# Side-chain mutations in a minibinder against holo-[acyl-carrier-protein] synthase

The starting design is a helical minibinder of 91 residues, modelled against holo-[acyl-carrier-protein] synthase from Chloroflexota.

Target sequence: MKIASGVDLVEIERFESALSRHGNRLLERVFTTAELEEAGNHPASLAARFAAKEAVAKALGTGIGPVSWREIEIRRGSARQPLLSLHGAAAQLSADLGLVHWSISLSHSQETAVAVAFAVGD

Starting design: SDEEFLEEFELALEMIDPDDNEALAMLRNRLHGYARRMVRRVGRRDRRRARRYKRHLRRIFRLLREAIEGDPEAFDELHDAIDDLREAVRQ

Co-folded model of the target and the binder:
């Protein structure tokens, strides 16, 4: 049995500062169109999704680089629950590591966004 | 490209918590793998340029080590050090 986990905290003000400096370039580099539509222009929601991407990358053991932010997609289910979809190199790495089942959770306060990611495999 | 890699690296650095040692260590490892390939590739054709890149990279790795050890001033200096390497790559 294989178990992997990752956790990430993002200061929302720090995320907002990066967004202010880079604008749409940051949004397009980090998020899919679907993610932007679901999160809207809410910095806390975007920061939480960024934290989730970082948490998943930590669970994969690489961080961002070998896998990209857009390959770790955080969608919203019909009950508004977060749903993880892995694409490209991220999906391949997950398969190579034998990580089959993923669970993520996101939350935020006024100042901080947090996400956790867990993966297990047979 | 080298410029695209460094741009993404700097964006990641801007958004992570300075106290997140795990995130910083992962960035260091990503840079280490890429930097070795970059210096070798450039060095096959231009040894002076490769030595220049190595000097910038050595500074960046020192600052990363110090930031992981908790030095907030080193974390602040990282952005400048990365910008300097990006400028050298554009030349």
């Amino acid at each position: 049995m294989k178990i992997a986990s990752g956790v990430d905290l993002v200061e929302i003000e720090r995320f907002e500062s990066a967004l202010s400096r880079h604008g749409n370039r940051l949004l397009e580099r980090v998020f899919t169109t679907a993610e932007l539509e679901e999160a809207g222009n809410h910095p806390a929601s975007l920061a939480a999704r960024f934290a989730a991407k970082e948490a998943v990358a930590k669970a994969l053991g690489t961080g961002i680089g070998p896998v990209s932010w857009r390959e770790i997609e955080i969608r919203r289910g019909s009950a508004r629950q977060p749903l993880l979809s892995l694409h490209g190199a991220a999906a391949q790495l997950s398969a190579d590591l034998g990580l089959v089942h993923w669970s993520i959770s996101l939350s935020h306060s006024q100042e901080t966004a947090v996400a956790v990611a867990f993966a297990v495999g047979d | 490209s080298d410029e695209e890699f460094l741009e993404e690296f700097e964006l990641a650095l801007e958004m992570i918590d300075p106290d997140d040692n795990e995130a910083l260590a992962m960035l260091r490892n990503r840079l280490h793998g890429y930097a070795r390939r970059m210096v070798r590739r450039v060095g096959r054709r231009d040894r002076r340029r490769a030595r220049r890149y190595k000097r910038h990279l050595r500074r960046i790795f020192r600052l990363l080590r110090e930031a992981i050890e908790g030095d907030p001033e080193a974390f602040d200096e990282l952005h400048d050090a990365i910008d300097d390497l990006r400028e050298a790559v554009r030349q």

The binder's first helix lies across a largely nonpolar target surface that includes Phe15, Ala18, Leu26, Phe50 and Trp69, and its glutamates pair with target Arg21, Arg25 and Arg29. The loop that follows runs beside the target strand from Asp8 to Glu11, while the second helix meets target Lys58 and the loop from Gly61 to Gly65.

Every structure and binding outcome described here is predicted by computation, and none is measured. Each mutant is made from, and compared with, the best design so far, called the baseline. Mutations always refer to the binder.

## Ile16Val + Arg30Gln

Binder Ile16 grazes target Arg14 and Glu54, and binder Arg30 lies against target Ile64 and Gly65, hydrogen-bonding to the Ile64 backbone. The pair is predicted to be harmless but no improvement, so the baseline stands. Val16 makes a backbone hydrogen bond to target Arg14, while Gln30 keeps the packing without the arginine's bond, which therefore seems dispensable.

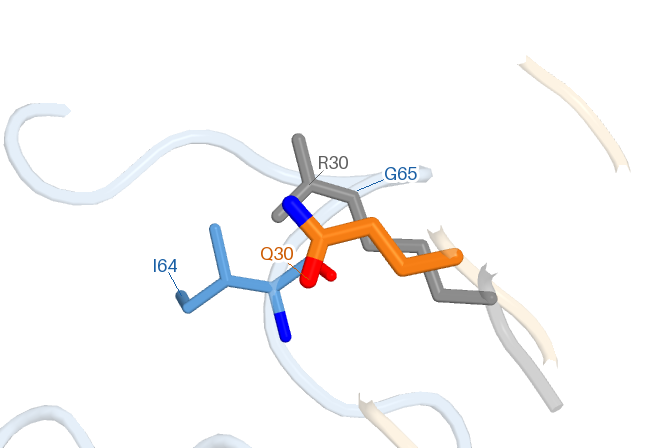
Arg30Gln beside target Ile64 and Gly65, with the old side chain gray, the new one orange and target residues blue. In every panel, a dashed line is a polar contact in that particular model; a bond that most other predictions lack is treated as absent in the text.

## Asp17His + Ala23Tyr

Binder Asp17 sits near the like-charged target Glu11, and binder Ala23 only brushes target Lys58. The calculation finds this mutant neutral, and it is not kept. His17 contacts target Glu11 and hydrogen-bonds to Arg14, but Tyr23 finds no lasting partner. The binder also shifts, which may offset any relief from repulsion.

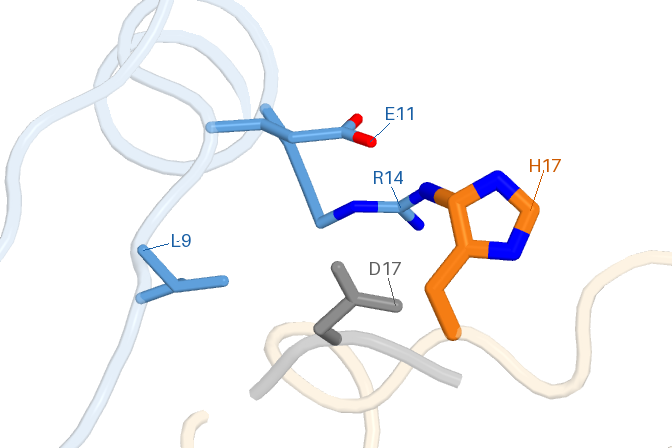
Asp17His with target Leu9, Glu11 and Arg14.

## Leu78Ala

Binder Leu78, in the fourth helix, has no persistent contact with the target. Shortening it is predicted to be harmless, and the baseline is unchanged. Ala78 is equally remote, which probably explains the indifference.

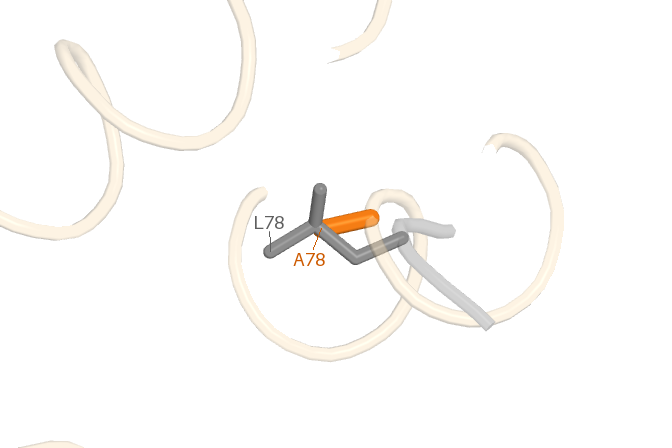
Leu78Ala, with no target residue near enough to draw.

## Asp17Leu

Here the loop aspartate facing target Glu11 is replaced on its own. The mutation is favored by the calculation and enters the baseline. Leu17 rests against target Leu9 and Glu11, and the first helix adjusts its contacts with target Leu26 and Trp69. Since the histidine mutant also removed the charge without gain, the benefit may depend on nonpolar packing as well as lost repulsion.

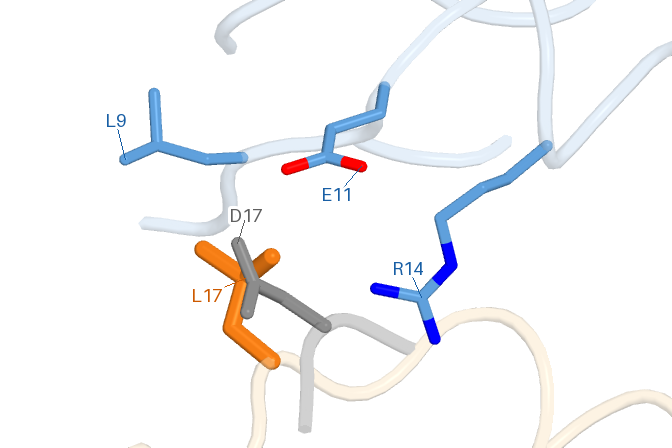
Asp17Leu with target Leu9, Glu11 and Arg14.

## Met15Ile + Ile16Val

In this baseline, binder Met15 touches target Arg14, Phe15 and Phe50, and the backbone of binder Ile16 hydrogen-bonds to Arg14. The pair is predicted to be very helpful, and both mutations are carried forward. Ile15 fits among target Val10, Phe15, Ala18 and Phe50, Val16 preserves the backbone bond, and binder Leu11 gains target Ala18 and Leu19. A branched, less flexible side chain may seat the helix better, although neither mutation is tested alone.

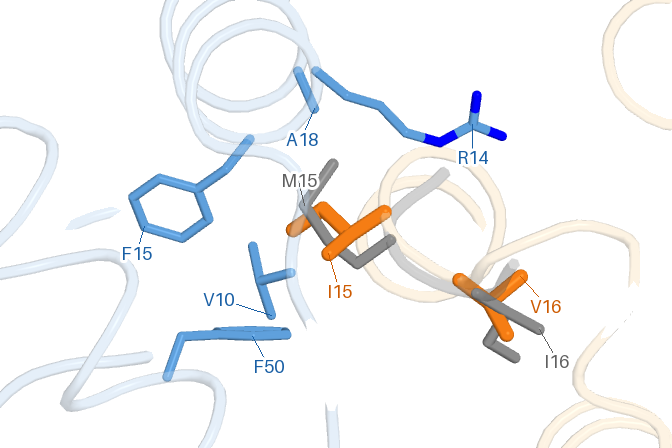
Met15Ile + Ile16Val with target Val10, Arg14, Phe15, Ala18 and Phe50.

## Glu7Gly

Binder Glu7 forms salt bridges with target Arg25 and Arg29. Its replacement is strongly disfavored by the calculation and is discarded. Gly7 scarcely reaches Arg29, and binder Leu11 loses target Leu19. The likely cost is the missing charge pairing, compounded by glycine's tendency to loosen a helix.

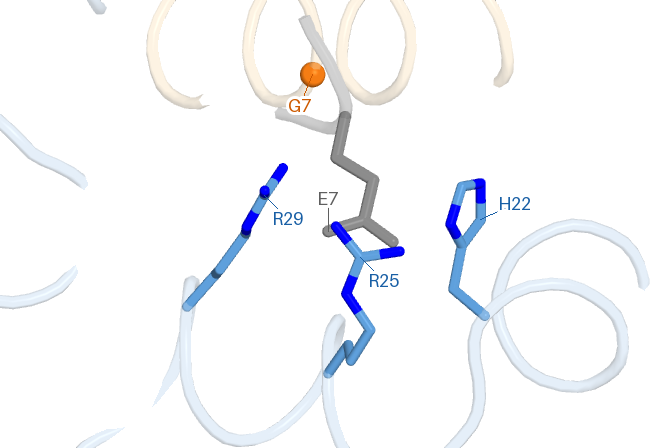
Glu7Gly with target His22, Arg25 and Arg29.

## Leu17Trp + Met26Thr

Binder Leu17 covers target Leu9 and Glu11, while binder Met26 spans target Lys58, Gly61, Thr62 and Gly63. This combination is predicted to be very harmful and is dropped. The mutant cannot be placed reliably on the target. Tryptophan may crowd the strand, or threonine may fall short of the target loop, but the two effects cannot be separated.

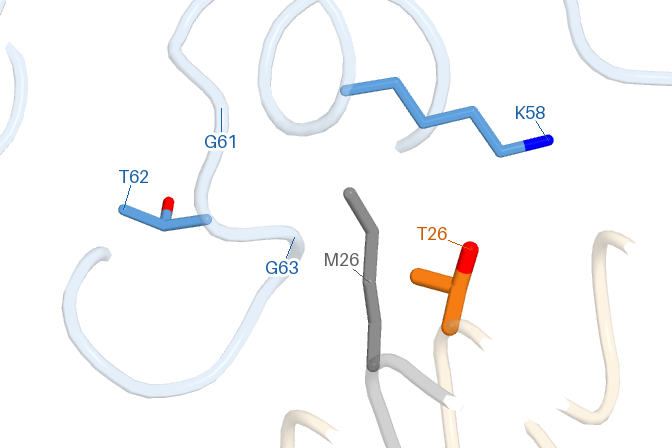
Met26Thr with target Lys58, Gly61, Thr62 and Gly63.

## Glu22Asn + Arg86Phe

Binder Glu22 leans on target Lys58, and binder Arg86, in the fourth helix, just reaches target His22. The calculation strongly disfavors the pair, leaving the baseline in place. No dependable binding geometry emerges. Removing an acid beside the lysine could matter, but either mutation might be responsible.

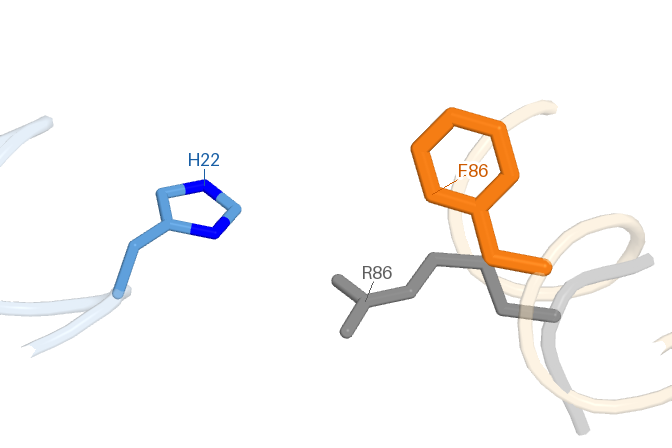
Arg86Phe near target His22, with the mutant laid onto the earlier design's pose.

## Pro18Gly

Binder Pro18 lies in the loop, in marginal contact with target Arg14. Glycine here is predicted to be very harmful and is not adopted. Gly18 makes no sustained contact, and binder Leu17, Leu11 and Met26 lose target Leu9, Trp69 and Gly63, respectively. These scattered losses suggest that proline holds the loop in a shape that positions both helices.

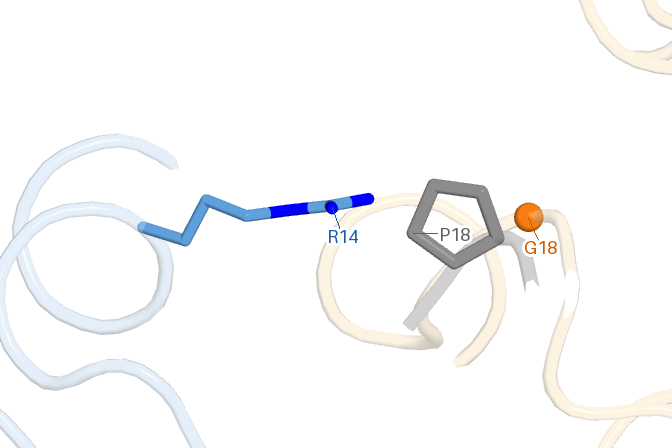
Pro18Gly beside target Arg14.

## Arg86Glu

This mutation reverses the charge of binder Arg86, at the fringe of target His22. It is strongly disfavored by the calculation, and the arginine stays. The modelled complex becomes uncertain, which so faint a contact does not explain. As the phenylalanine mutant fared similarly, the arginine may support the binder's own fold or charge balance.

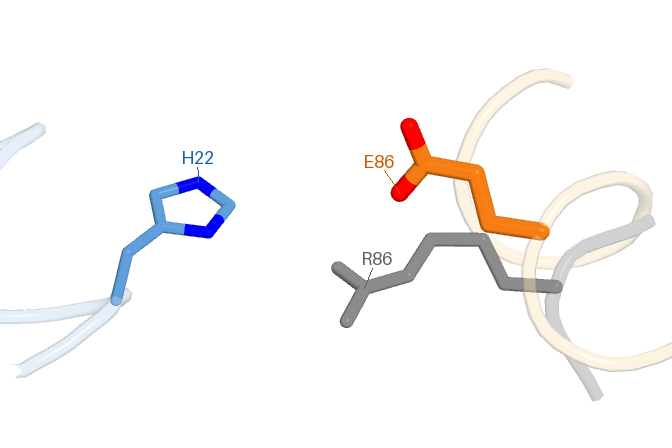
Arg86Glu near target His22, superimposed on the earlier design's pose.

## Glu10Asp + Glu22Ala

Binder Glu10 touches target His22, and binder Glu22 touches target Lys58. Shortening both is predicted to be very harmful, so neither change is kept. The mutant has no trustworthy placement. Both mutants lacking Glu22 behave this way, hinting at a role for it, but each carries another mutation, and aspartate at position 10 could itself weaken the helix.

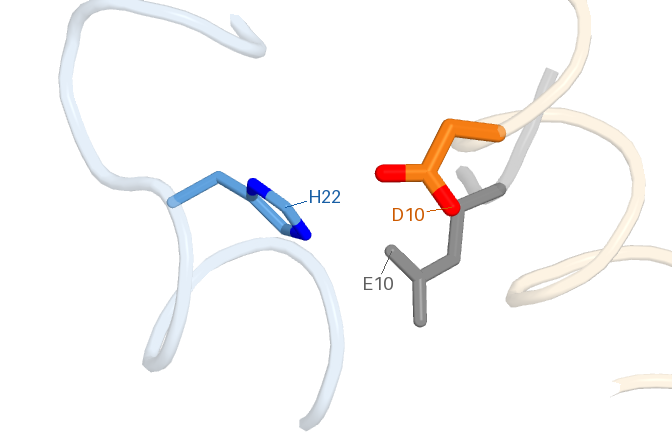
Glu10Asp beside target His22.

## Leu11Phe + Met26Phe

Binder Leu11 sits among target Ala18, Leu19, His22, Leu26 and Trp69, and binder Met26 lies along target Lys58 and Gly61 to Gly63. The calculation favors this mutant, which becomes the baseline. Phe11 extends to target Phe15, Val30 and Phe50, while Phe26 meets target Ala57, Lys58 and Thr62. Binder Glu7 gains a hydrogen bond to target His22, though binder Asp20 loses its salt bridge to Lys58. Fuller occupation of the nonpolar pocket is a plausible cause, but the credit belongs to the pair.

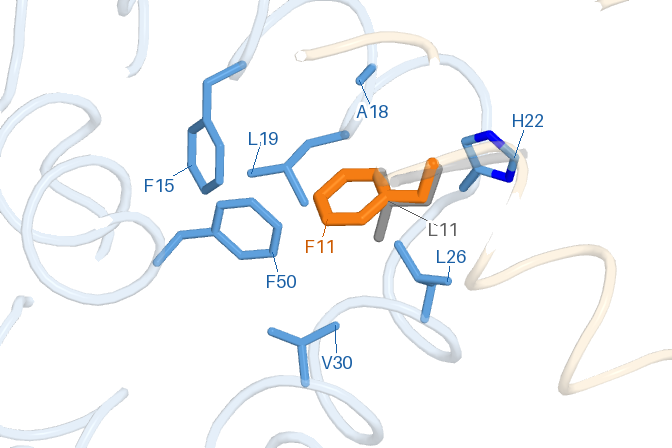
Leu11Phe with target Phe15, Ala18, Leu19, His22, Leu26, Val30 and Phe50.

## Phe11Tyr + Phe26His

Binder Phe11 reaches into the pocket as far as target Val30 and Phe50, and binder Phe26 rests on target Ala57, Lys58 and Thr62. The more polar rings are predicted to be very harmful, and both phenylalanines remain. Tyr11 loses the deep contacts and lies by target His22, Leu26, Arg29 and Trp69, while His26 retains only Lys58. Both sites may resist burying a polar group.

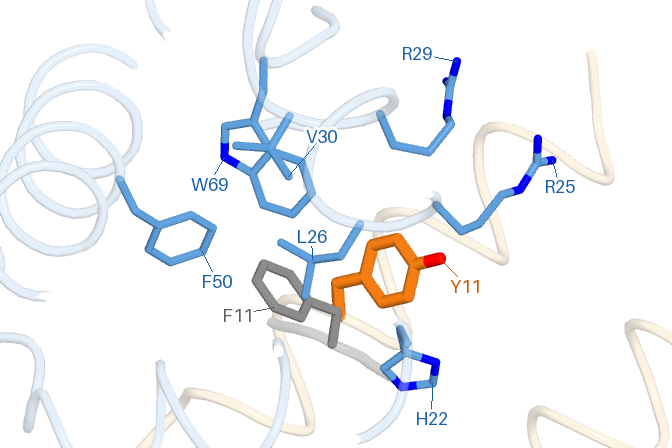
Phe11Tyr with target His22, Arg25, Leu26, Arg29, Val30, Phe50 and Trp69.

## Ala12Asp

Binder Ala12 sits against target Trp69. Aspartate is strongly disfavored by the calculation and is rejected. No credible pose is found, probably because a larger, charged group would have to shed water to fit against the tryptophan.

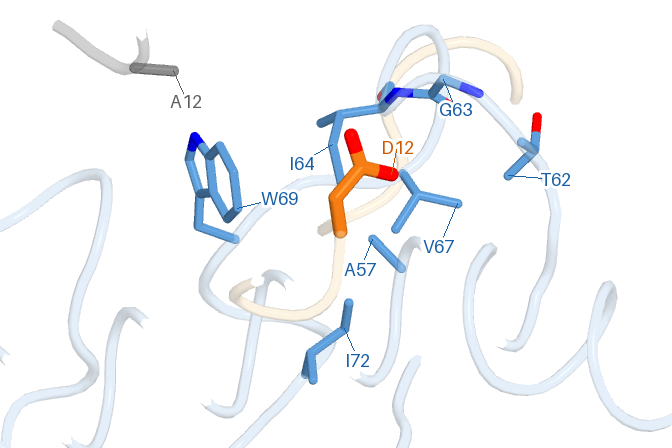
Ala12Asp laid onto the earlier design's pose, near target Thr62, Gly63, Ile64 and Trp69.

## Glu8Ile

Binder Glu8 forms a salt bridge with target Arg29. Isoleucine is predicted to be harmless, with no gain to justify a new baseline. Ile8 contacts target Leu26, Arg29, Val30 and Trp69, and binder Glu4 takes over the salt bridge. The new packing appears to balance contacts lost elsewhere, including that of binder Ile15 with target Ala18.

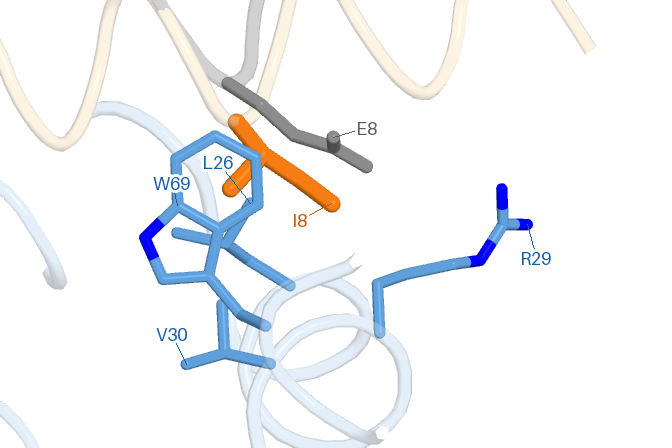
Glu8Ile with target Leu26, Arg29, Val30 and Trp69.

## Glu14Trp + Leu17Phe

Binder Glu14 pairs with target Arg21 and hydrogen-bonds to His22 and, through a backbone bond, Arg14; binder Leu17 touches target Glu11. The calculation strongly disfavors these substitutions, and the baseline holds. Trp14 keeps the backbone bond, hydrogen-bonds to target Ser17 and lies against Ala18 and Arg21, while Phe17 covers target Leu9 to Glu11. The salt bridge disappears, as do the hydrogen bonds from binder positions 7 and 14 to His22, and the added surface apparently cannot compensate.

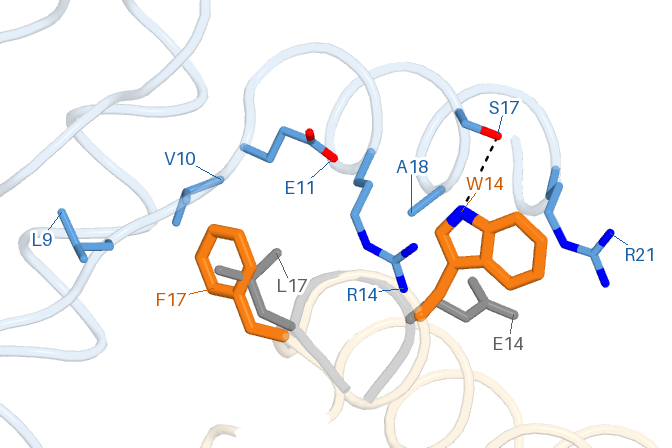
Glu14Trp + Leu17Phe with target Leu9, Val10, Glu11, Arg14, Ser17, Ala18 and Arg21.

## Ala23Ser

Binder Ala23, in the second helix, has no stable target contact in this baseline. Serine is predicted to be helpful and is carried forward. Ser23 hydrogen-bonds to target Lys58, and binder Phe26 gains target Gly61. A small hydroxyl-bearing side chain seems well placed to reach the lysine, which the longer tyrosine did not engage.

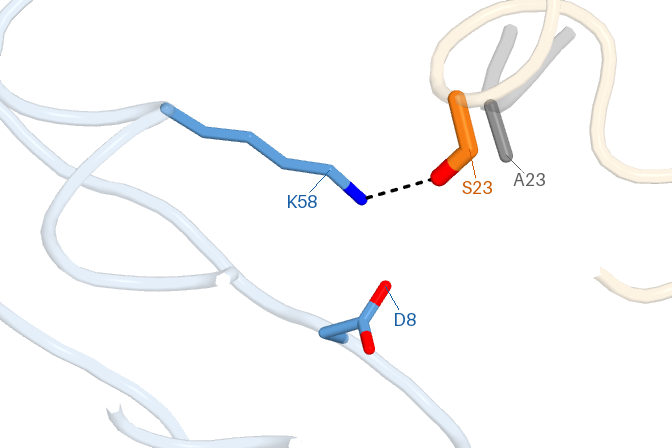
Ala23Ser with target Asp8 and Lys58.

## Phe11Trp + Ala12Lys

Binder Phe11 fills the pocket lined by target Leu19, Leu26, Val30 and Phe50, and binder Ala12 abuts target Trp69. Enlarging both is predicted to be very harmful, so the baseline is retained. The binder's position becomes unreliable. Tryptophan may overfill the pocket, or lysine may suit position 12 as poorly as aspartate did.

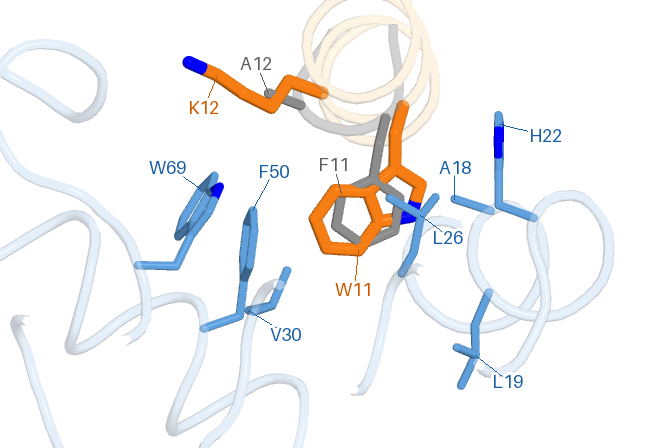
Phe11Trp + Ala12Lys with target Ala18, Leu19, His22, Leu26, Val30, Phe50 and Trp69.

## Phe11Tyr

This mutation adds only a hydroxyl to binder Phe11, whose ring contacts target Ala18, Leu19, Val30 and Phe50, among others. It is disfavored by the calculation and is not kept. Tyr11 gives up those contacts and moves toward target Arg25 and Arg29, and binder Glu7 leaves target His22. The hydroxyl thus appears sufficient to displace the ring. The larger penalty seen with Phe26His suggests that histidine added its own cost, although the baselines differ.

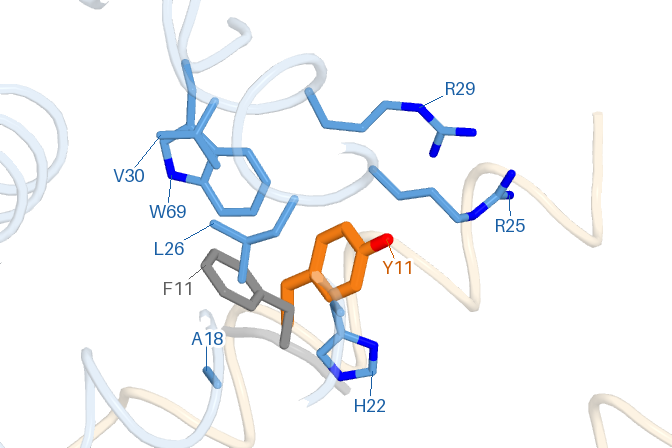
Phe11Tyr with target Ala18, His22, Arg25, Leu26, Arg29, Val30 and Trp69.

## The resulting design and the target's preferences

The best design carries Leu11Phe + Met15Ile + Ile16Val + Asp17Leu + Ala23Ser + Met26Phe. The calculation favors it strongly over the start and models its interface with confidence.

Final design: SDEEFLEEFEFALEIVLPDDNESLAFLRNRLHGYARRMVRRVGRRDRRRARRYKRHLRRIFRLLREAIEGDPEAFDELHDAIDDLREAVRQ

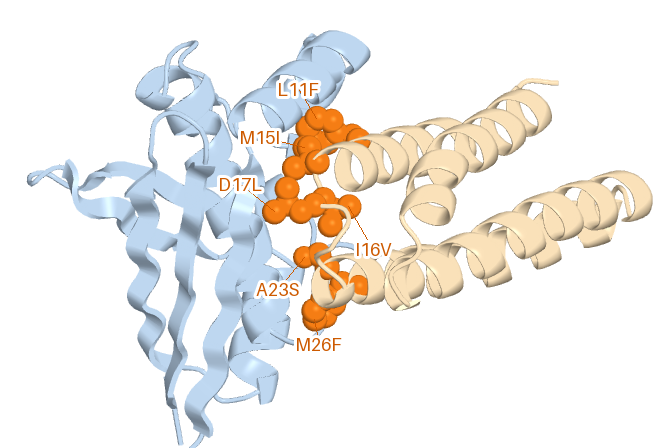
The whole final complex, with the target pale blue, the binder pale orange and side chains that differ from the start as orange spheres.

The predictions favor a nonpolar center on the binder's first helix: phenylalanine at position 11 in the pocket reaching target Val30 and Phe50, isoleucine at 15 against target Val10 and Phe15, and alanine at 12 beside target Trp69. Around it, they favor glutamates at binder positions 7 and 14, serving target His22 and the neighboring arginines. Beyond that helix, they favor leucine at 17 along the target strand, proline at 18, serine at 23 for target Lys58, and phenylalanine at 26 against the target's glycine-rich loop. Support for Glu14, Ile15, Val16 and both phenylalanines over their original or replacement residues rests largely on paired mutations.

Binder positions 8, 30 and 78 tolerate the substitutions tried. The predictions advise against a hydroxyl on the ring at 11, charge at 12, glycine at 7 or 18, and replacing Arg86 despite its slight contact. More tentatively, they discourage large aromatics at 14 and 17, polar residues at 26, and the loss of Glu10 or Glu22.